The target is a sporulation protein from Bacillaceae: MNQTLAYLREALANYADRHHAVAIHLYKKLRSKPYKNEEQFVRDLSQKEAAFLDRMLRQEMKYAKEEQDDVRIHHLNEIYEQLI

The starting binder is a 116-residue nanobody: EVQLVESGGGLVQPGRSLTLSCAASGFTVSAYRSGWYRQAPGKQRELVAAISFFFIEYADSVKGRFTISRDNAKNSIYLQMNSLRPEDTALYYCAAFDNRLVDYYWGQGTQVTVSS

Computed backbone of the complex, before any changes:
């Protein structure tokens, strides 16, 4: 799993721990097969899954900005760019 | 310099329609998640509709009545508002999320007032 997808997995795990149904599904999907990169993963999303991921990533990038975690912003933004 | 300029607001009777327009400059509107937010007096700003490459999102309160669209040749987004209700009265803002800055661009807002 590349480093960008590892950041995504960690973010999804936090939302899955809060019982967000779509996050649980996405977390399981990300672990279900060896995705090569974020582009391959995003291409495998339904419209509902993509909409959730878009909202989650904007919030998570905002949190990372508030904490000045530029590395985390970079990796989350690499995924977000596949959605837009 | 990035700008978003809204137009098309006004005073209308319940049940009527309006079309809002937002002209963007300084960026390509289709490259960003763009949309419409509204704020009524004493309320928080809320999403009305957003459009991106993969999907369109609507607030539940406007589904089936409002339609967002994009004209990439004119670098513009639109909101067709049908079956307007008094509770739709608000200042409507055009917005785009700049993921590189992790921040929004906002227009000045256009007032929509729905009253008998």
């Amino acid at each position: 799993m590349n480093q960008t997808l590892a950041y995504l997995r960690e973010a999804l795990a936090n939302y899955a721990d809060r019982h967000h149904a779509v996050a649980i599904h996405l977390y399981k999907k990300l672990r279900s097969k060896p995705y090569k990169n974020e582009e391959q993963f995003v291409r495998d999303l339904s419209q509902k899954e993509a909409a959730f991921l878009d909202r989650m990533l904007r919030q998570e990038m905002k949190y990372a900005k508030e904490e000045q975690d530029d590395v985390r912003i970079h990796h989350l933004n690499e995924i977000y760019e596949q959605l837009i | 310099e990035v700008q978003l300029v809204e137009s098309g607001g006004g005073l209308v009777q319940p049940g009527r329609s309006l079309t809002l327009s937002c002209a963007a400059s300084g960026f390509t509107v289709s490259a960003y998640r763009s949309g419409w937010y509204r704020q009524a007096p004493g309320k928080q700003r809320e999403l009305v509709a957003a459009i991106s490459f993969f999907f369109i999102e609507y607030a539940d309160s406007v589904k089936g009545r409002f339609t967002i669209s994009r004209d990439n040749a004119k670098n513009s987004i639109y909101l067709q508002m049908n079956s307007l209700r008094p509770e739709d009265t608000a200042l409507y803002y055009c917005a785009a999320f700049d993921n590189r800055l992790v921040d929004y661009y906002w227009g000045q807002g256009t007032q929509v007032t729905v009253s008998s």

The site is mostly helical. It mixes charged target residues (Asp54, Arg55, Arg58, Lys65, Glu81) with greasier ones (Ala50, Ala51, Met61, Tyr80, Leu83 and, in a loop, Ile84). The nanobody meets it with its binding loops, CDR1, CDR2 and CDR3. Numbering runs sequentially along each chain and follows no antibody scheme.

All structures and binding effects here are computed, not measured. Each round changes the best design so far and is judged against it.

## Round 1: Arg33His and Phe97Trp

Does binding survive Arg33His and Phe97Trp intact?

Result: No, it is predicted to weaken sharply. In the starting design, Arg33 in CDR1 forms a salt bridge with target Asp54 and lies against the like-charged target Arg58. Phe97 in CDR3 rests on target Arg58, Met61 and Tyr80. The variant has no reliable bound pose, so the lost charge, the bulkier ring or both could be responsible.

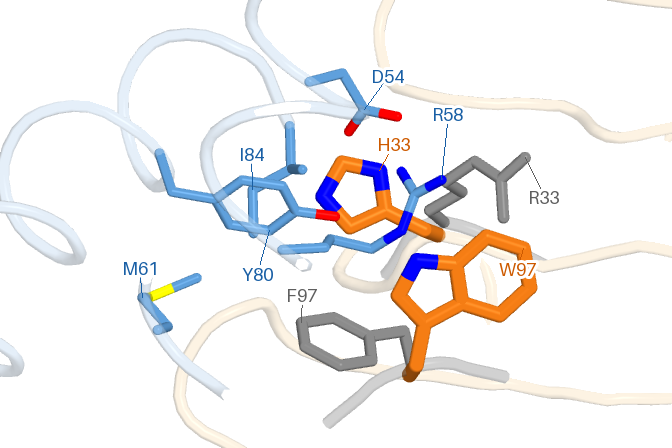
Arg33His and Phe97Trp laid onto the earlier pose, with old side chains gray, new ones orange, and target residues, including Asp54, Arg58 and Tyr80, blue. Throughout, dashed lines are the polar contacts of just the one model drawn; the discussion ignores those that don't recur across predictions.

## Round 2: Phe53Trp and Asn99Met

Do Phe53Trp and Asn99Met make a better binder, a worse one, or an equivalent?

Result: A far worse binder, by prediction. Phe53 in CDR2 leans on target Ile84, while Asn99 in CDR3 hydrogen-bonds to target Asn77 and touches Tyr80. Methionine lacks asparagine's bonding amide, which may matter, but the variant cannot be placed with confidence.

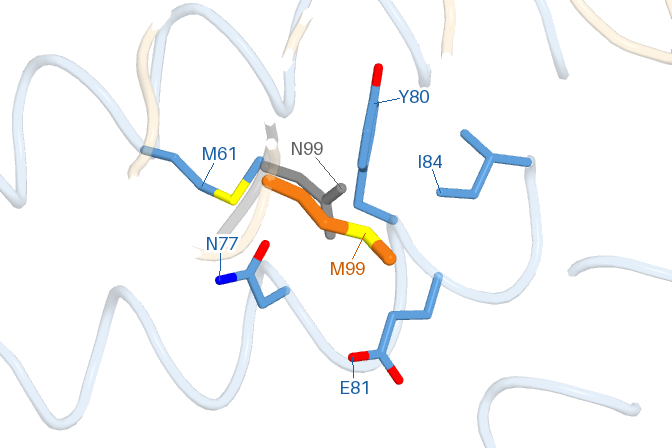
Asn99Met beside target Asn77, Tyr80 and Glu81.

## Round 3: Phe55Tyr and Phe97Tyr

Do Phe55Tyr and Phe97Tyr give better affinity than the best design so far?

Result: Yes, better predicted affinity. Each ring gains a hydroxyl. In CDR2, Phe55 lies across target Gln47, Ala50, Ala51 and Asp54; Tyr55 keeps Ala51 and Asp54 and adds a hydrogen bond to the latter. Tyr97 stays on target Arg58 and Tyr80 but leaves Met61.

Elsewhere, binder Asn99 gains a hydrogen bond to target Glu81, and binder Val102 loses touch with target Lys62. The new bonds plausibly explain the gain, though neither change can be credited alone. Both carry forward.

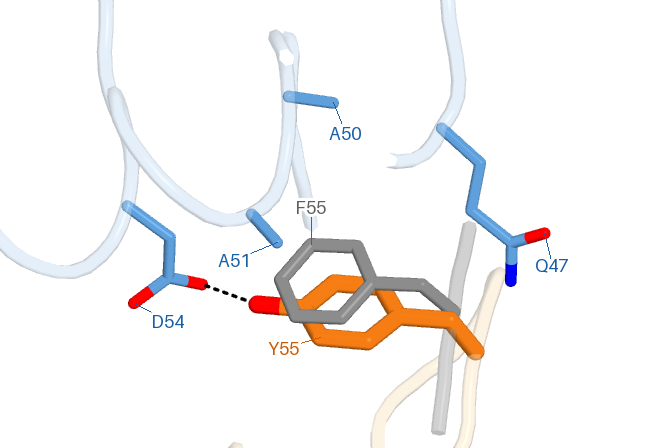
Phe55Tyr with target Gln47, Ala50, Ala51 and Asp54.

## Round 4: Tyr104Leu

Would the Tyr104Leu variant bind more weakly or more strongly?

Result: More weakly, the prediction says. Tyr104 in CDR3 hydrogen-bonds to target Arg58, whereas leucine has no hydroxyl and finds no lasting contact. Binder Val102 picks up a backbone hydrogen bond to target Lys65, apparently too little to compensate.

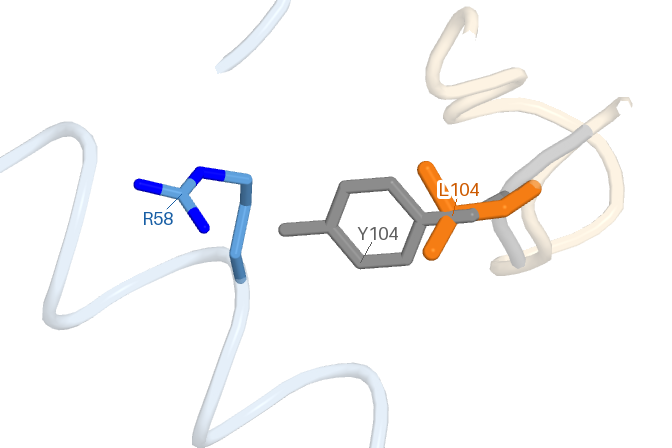
Tyr104Leu and target Arg58.

## Round 5: Tyr97Val

Does binding come through Tyr97Val intact?

Result: No, computed binding falls steeply. Tyr97 spreads its ring against target Arg58 and Tyr80, and with valine no convincing pose emerges. A short, branched side chain probably cannot span that surface.

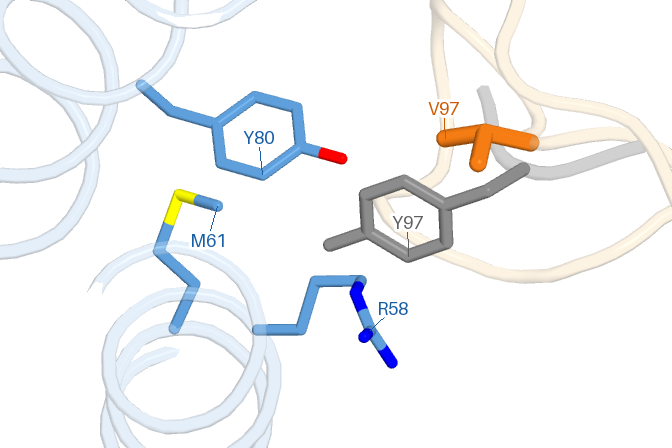
Tyr97Val overlaid on the earlier pose, with target Arg58, Met61 and Tyr80.

## Round 6: Arg33Thr

How does Arg33Thr rate: better, worse or equivalent?

Result: About equivalent in predicted binding. In the best design so far, Arg33 presses against target Arg58, bringing positive charges together. Threonine gives up that contact and hydrogen-bonds to target Asp54 and Tyr80. The gains and losses seem to cancel, and Arg33 stays.

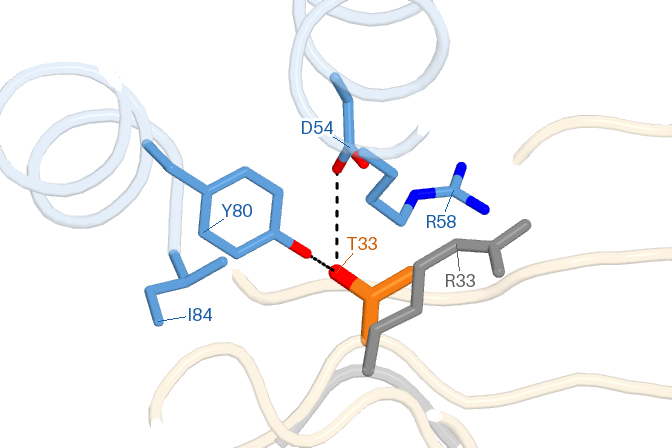
Arg33Thr among target Asp54, Arg58 and Tyr80.

## Round 7: Tyr97Asn and Arg100Lys

Do Tyr97Asn and Arg100Lys improve affinity?

Result: No, modelled affinity is far poorer. The variant has no dependable pose. Arg100 in CDR3 only grazes target Glu81, and lysine preserves its charge. Losing the binder's ring against target Arg58 and Tyr80 is therefore the likelier cause, though the pair cannot prove it.

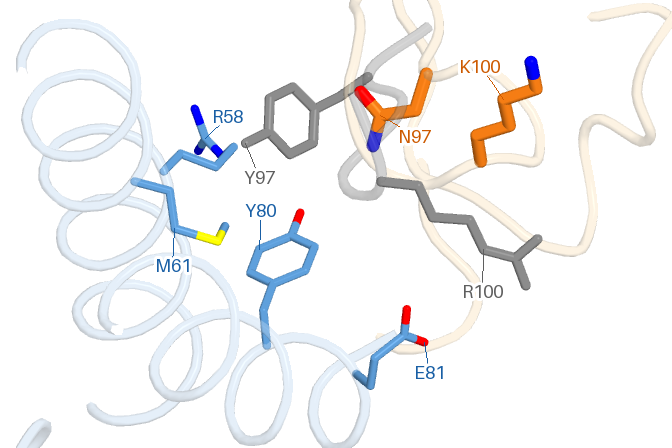
Tyr97Asn and Arg100Lys on the earlier pose, near target Arg58, Tyr80 and Glu81.

## Round 8: Tyr97Glu and Tyr104Leu

Would Tyr97Glu with Tyr104Leu bind more weakly or more strongly?

Result: Much weaker binding is expected. Both binder tyrosines engage target Arg58, one by packing and one by hydrogen bonding. Glutamate might look like a natural partner for arginine, yet no trustworthy pose results. Tyr104Leu alone costs less, which suggests that Tyr97Glu adds to the damage.

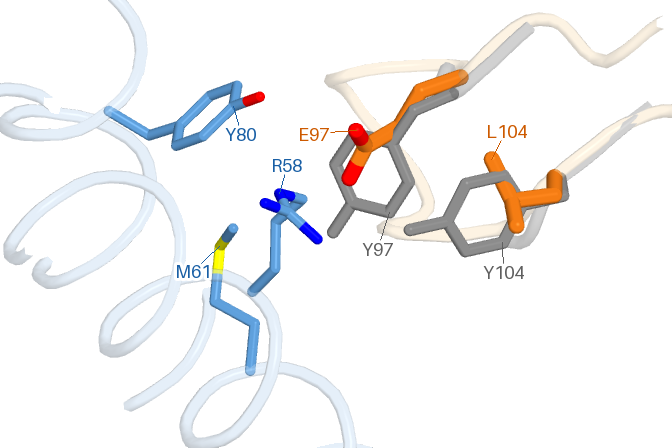
Tyr97Glu and Tyr104Leu on the earlier pose, with target Arg58, Met61 and Tyr80.

## Round 9: Tyr97Leu

Does binding hold up under Tyr97Leu?

Result: No, it is predicted to weaken greatly. Leucine is larger than valine and also greasy, but it too leaves the pose unresolved. Target Arg58 and Tyr80 seem to need a flat aromatic face, beyond simple hydrophobic bulk.

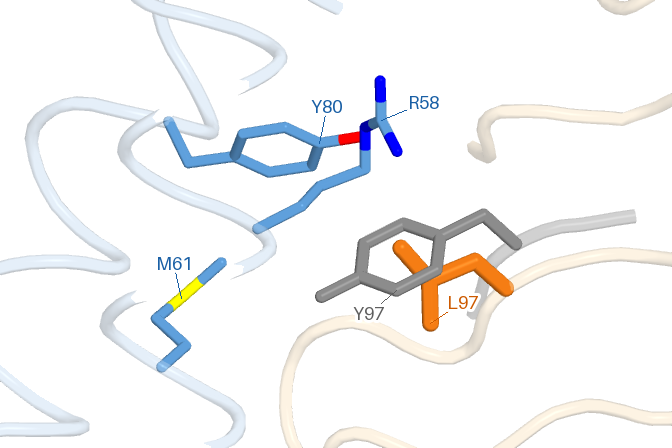
Tyr97Leu beside target Arg58, Met61 and Tyr80.

## Round 10: Glu57Tyr and Val102Asp

Is a binder with Glu57Tyr and Val102Asp better, worse or equivalent?

Result: Far worse, as computed. Glu57 in CDR2 forms a salt bridge with target Arg55, and Val102 in CDR3 nestles against target Met61 and Lys65. The pair removes a matched charge and puts a new one beside methionine. Either could explain why no reliable pose appears.

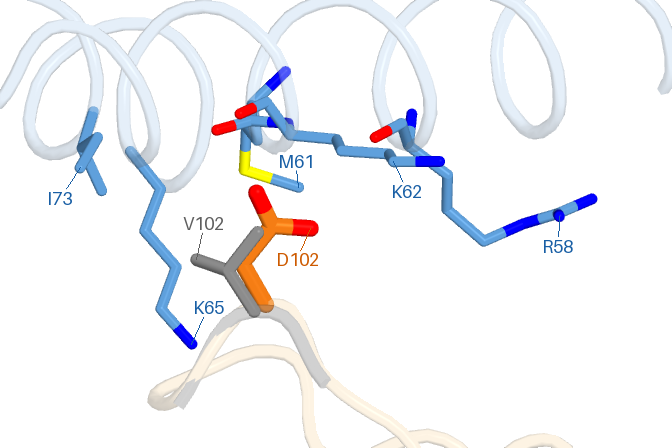
Val102Asp laid onto the earlier pose, near target Met61, Lys62 and Lys65.

## Round 11: Tyr97Trp and Arg100Tyr

Do Tyr97Trp and Arg100Tyr raise affinity?

Result: No, predicted affinity is much poorer. The changes replace the ring on target Arg58 and Tyr80 and a glancing contact with target Glu81, and the pose becomes uncertain. Tryptophan may be too large for binder position 97, although here, as in round 1, it comes with another change.

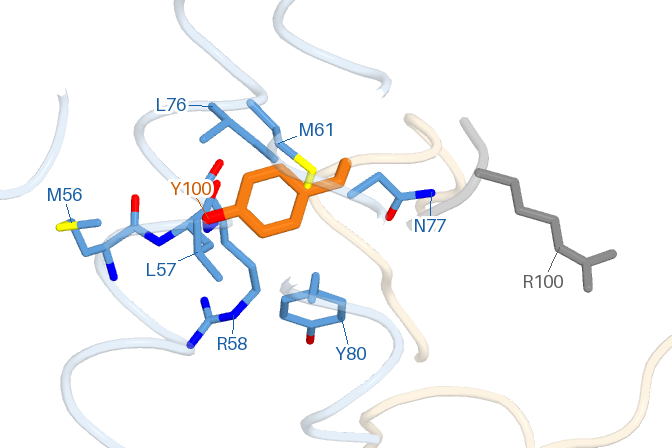
Arg100Tyr overlaid on the earlier pose, with target Met61, Asn77 and Tyr80.

## Round 12: Arg33Gly and Asn99Leu

Would Arg33Gly and Asn99Leu weaken binding or strengthen it?

Result: Weaken it greatly, by prediction. Glycine removes the side chain lying on target Arg58. Leucine is close to Asn99 in size but cannot reproduce its hydrogen bonds to target Asn77 and Glu81. No clear pose emerges, and either loss could contribute.

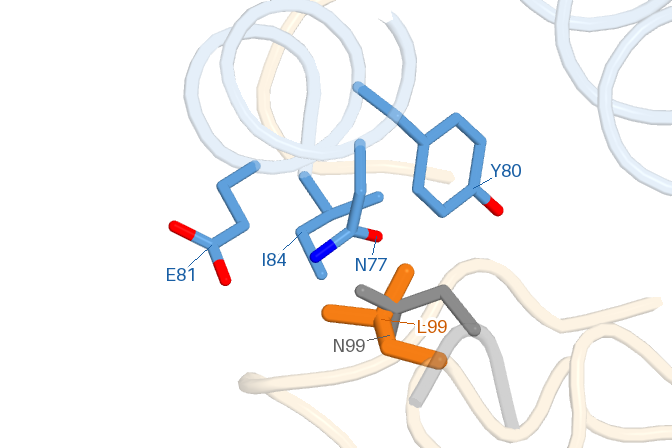
Asn99Leu with target Asn77, Tyr80 and Glu81.

## Round 13: Phe54Arg and Tyr97Gln

Does binding survive Phe54Arg and Tyr97Gln?

Result: No, modelled binding drops heavily. Phe54 in CDR2 sits on target Leu83, and Tyr97 on target Arg58 and Tyr80. Both rings give way to flexible polar side chains, probably a poor trade on these surfaces, and the variant finds no settled placement.

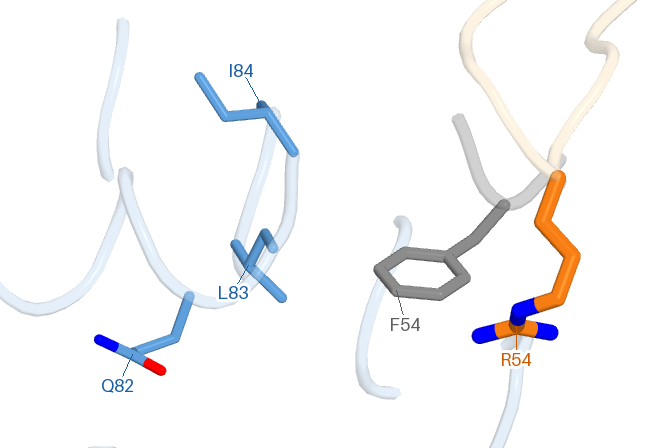
Phe54Arg on the earlier pose, beside target Gln82, Leu83 and Ile84.

## Round 14: Phe54Met and Asn99Arg

Do Phe54Met and Asn99Arg leave the binder better, worse or equivalent?

Result: Far worse in predicted binding. Met54 keeps target Leu83 and adds Val42 and Ala50. Arg99 forms a salt bridge with target Glu81 but abandons Asn77 and Tyr80.

The pose also shifts. Binder Tyr32 meets target Glu81 and Ile84, and binder Arg33 bonds backbone to backbone with that isoleucine. Meanwhile, binder Arg33 and Tyr97 come off target Arg58, and binder Leu101 loses its backbone hydrogen bond to target Lys65. The new contacts apparently cannot repay those losses.

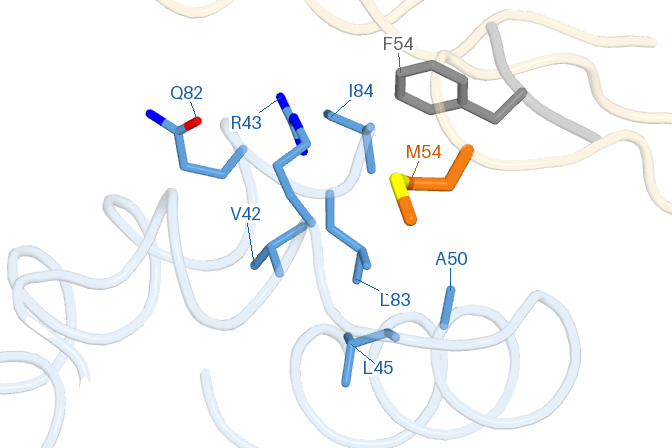
Phe54Met among target Val42, Ala50 and Leu83.

## Round 15: Asn99Arg and Val102Arg

Is affinity better with Asn99Arg and Val102Arg?

Result: No, it is computed to be far poorer. Asn99 fits against target Asn77, Tyr80 and Glu81, and Val102 against target Met61 and Lys65. Long arginines may crowd both spots, and Arg102 could repel the target lysine. Without a credible pose, that remains inference.

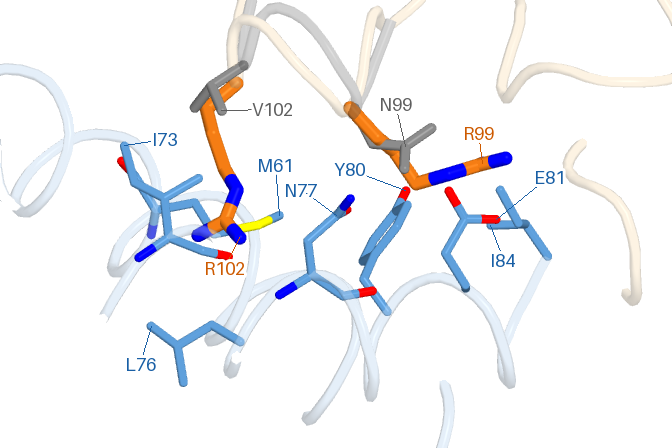
Asn99Arg and Val102Arg on the earlier pose, with target Met61, Asn77, Tyr80 and Glu81.

## Round 16: Phe53Arg

Would the Phe53Arg variant bind more weakly or more strongly?

Result: Stronger binding is expected. Phe53 simply rests on target Ile84. Arginine keeps that packing and adds a hydrogen bond to the same residue's backbone, something a phenyl ring cannot offer. This change is tested alone, so it earns the credit, with the new bond the likely reason. Arg53 carries forward.

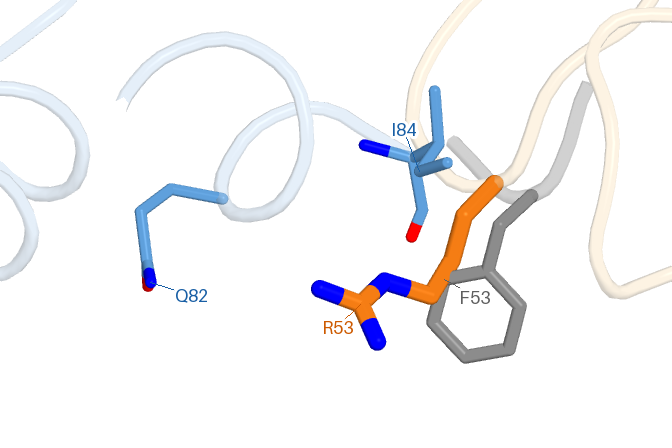
Phe53Arg with target Gln82 and Ile84.

## Round 17: Ile56Leu and Tyr104Gly

Does binding stay intact after Ile56Leu and Tyr104Gly?

Result: No, a large loss is predicted. Ile56 in CDR2 has no persistent target contact, while Tyr104 hydrogen-bonds to target Arg58. Glycine removes that bond and may loosen CDR3. The pose is unresolved, and an indirect effect of Ile56Leu cannot be excluded.

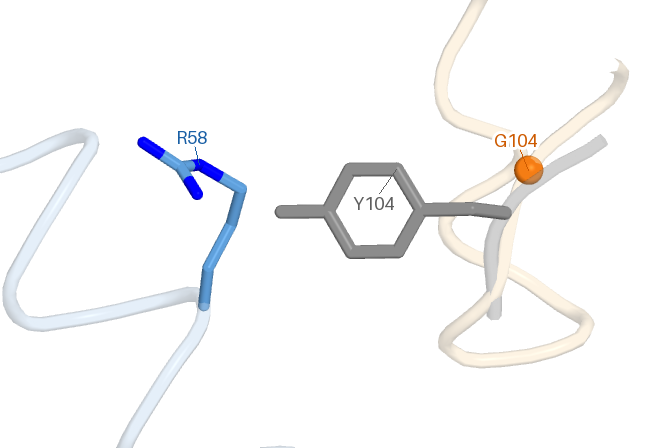
Tyr104Gly beside target Arg58.

## Round 18: Arg33Leu and Phe54Leu

How do Arg33Leu and Phe54Leu rate: better, worse or equivalent?

Result: A far better binder, by prediction. In the best design so far, Arg33 forms a salt bridge with target Asp54 but also sits against the positive target Arg58. Leu33 gives up the bridge and keeps the packing, presumably without the repulsion.

Leu54 trades Phe54's backbone hydrogen bond to target Gln47 for nonpolar contact with target Ala50 and Leu83. Binder Arg53 also gains a hydrogen bond to the backbone of target Gln82. Either leucine or both could drive the improvement, and both carry forward.

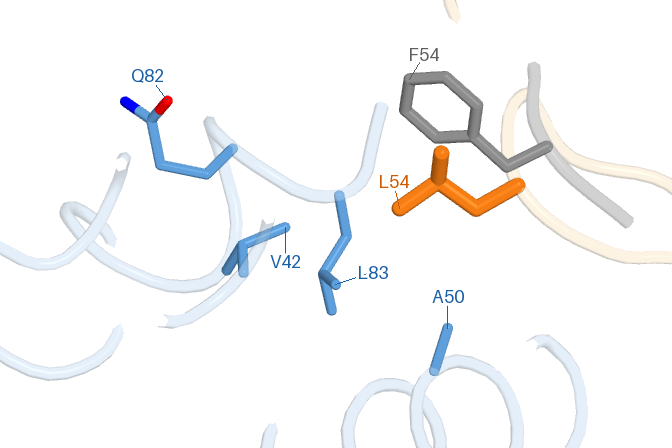
Phe54Leu among target Ala50, Gln82 and Leu83.

## Round 19: Leu33Lys and Val102Trp

Do Leu33Lys and Val102Trp give better affinity than the best design so far?

Result: No, far poorer modelled affinity. Lysine returns a positive charge to where Leu33 touches target Arg58, and tryptophan may overfill Val102's place against target Met61 and Lys65. There is no reliable pose to confirm either explanation.

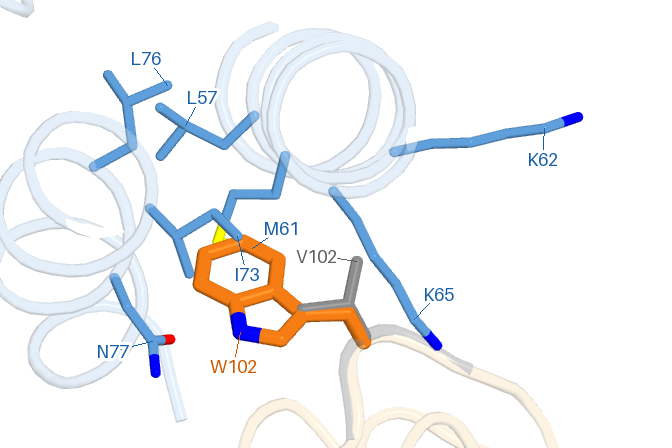
Val102Trp laid onto the earlier pose, near target Met61, Lys65 and Ile73.

## What this target wants

The best design overall comes from round 18: EVQLVESGGGLVQPGRSLTLSCAASGFTVSAYLSGWYRQAPGKQRELVAAISRLYIEYADSVKGRFTISRDNAKNSIYLQMNSLRPEDTALYYCAAYDNRLVDYYWGQGTQVTVSS

It carries Arg33Leu, Phe53Arg, Phe54Leu, Phe55Tyr and Phe97Tyr. It is predicted to bind far better than the start, with a confidently modelled interface.

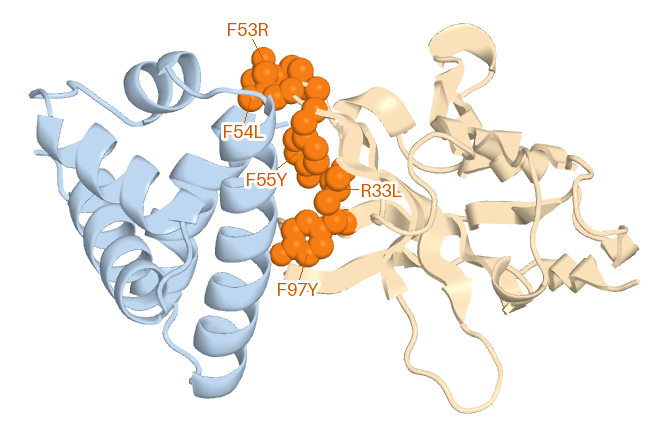
The whole final complex, with the target pale blue, the binder pale orange and side chains that differ from the start as orange spheres.

Around target Arg58, the predictions favor uncharged partners. Binder Leu33 lies against it, Tyr104 hydrogen-bonds to it, and Tyr97 covers it along with target Met61 and Tyr80. Position 97 appears to need a ring the size of tyrosine or phenylalanine. Position 33 has more latitude, since threonine does about as well as arginine.

In CDR2, they favor Arg53 reaching the backbone of target Gln82 and Ile84, and a modest hydrophobic side chain, Leu54, on target Ala50 and Leu83. Tyr55 offers both a ring for the target helix and a hydroxyl for its Asp54, while the acidic Glu57 pairs with target Arg55.

In the rest of CDR3, they favor a small hydrogen-bonding Asn99 at target Asn77 and Glu81, Leu101's backbone bond to target Lys65, and a compact, nonpolar Val102 on target Met61 and Lys65.

The clearest things to avoid are aliphatic replacements for binder Tyr97 and the loss of Tyr104's hydrogen bond. Every variant that replaces binder Glu57, Asn99 or Val102 is also predicted to bind far worse, but those changes all come in pairs, so the case against each is less certain.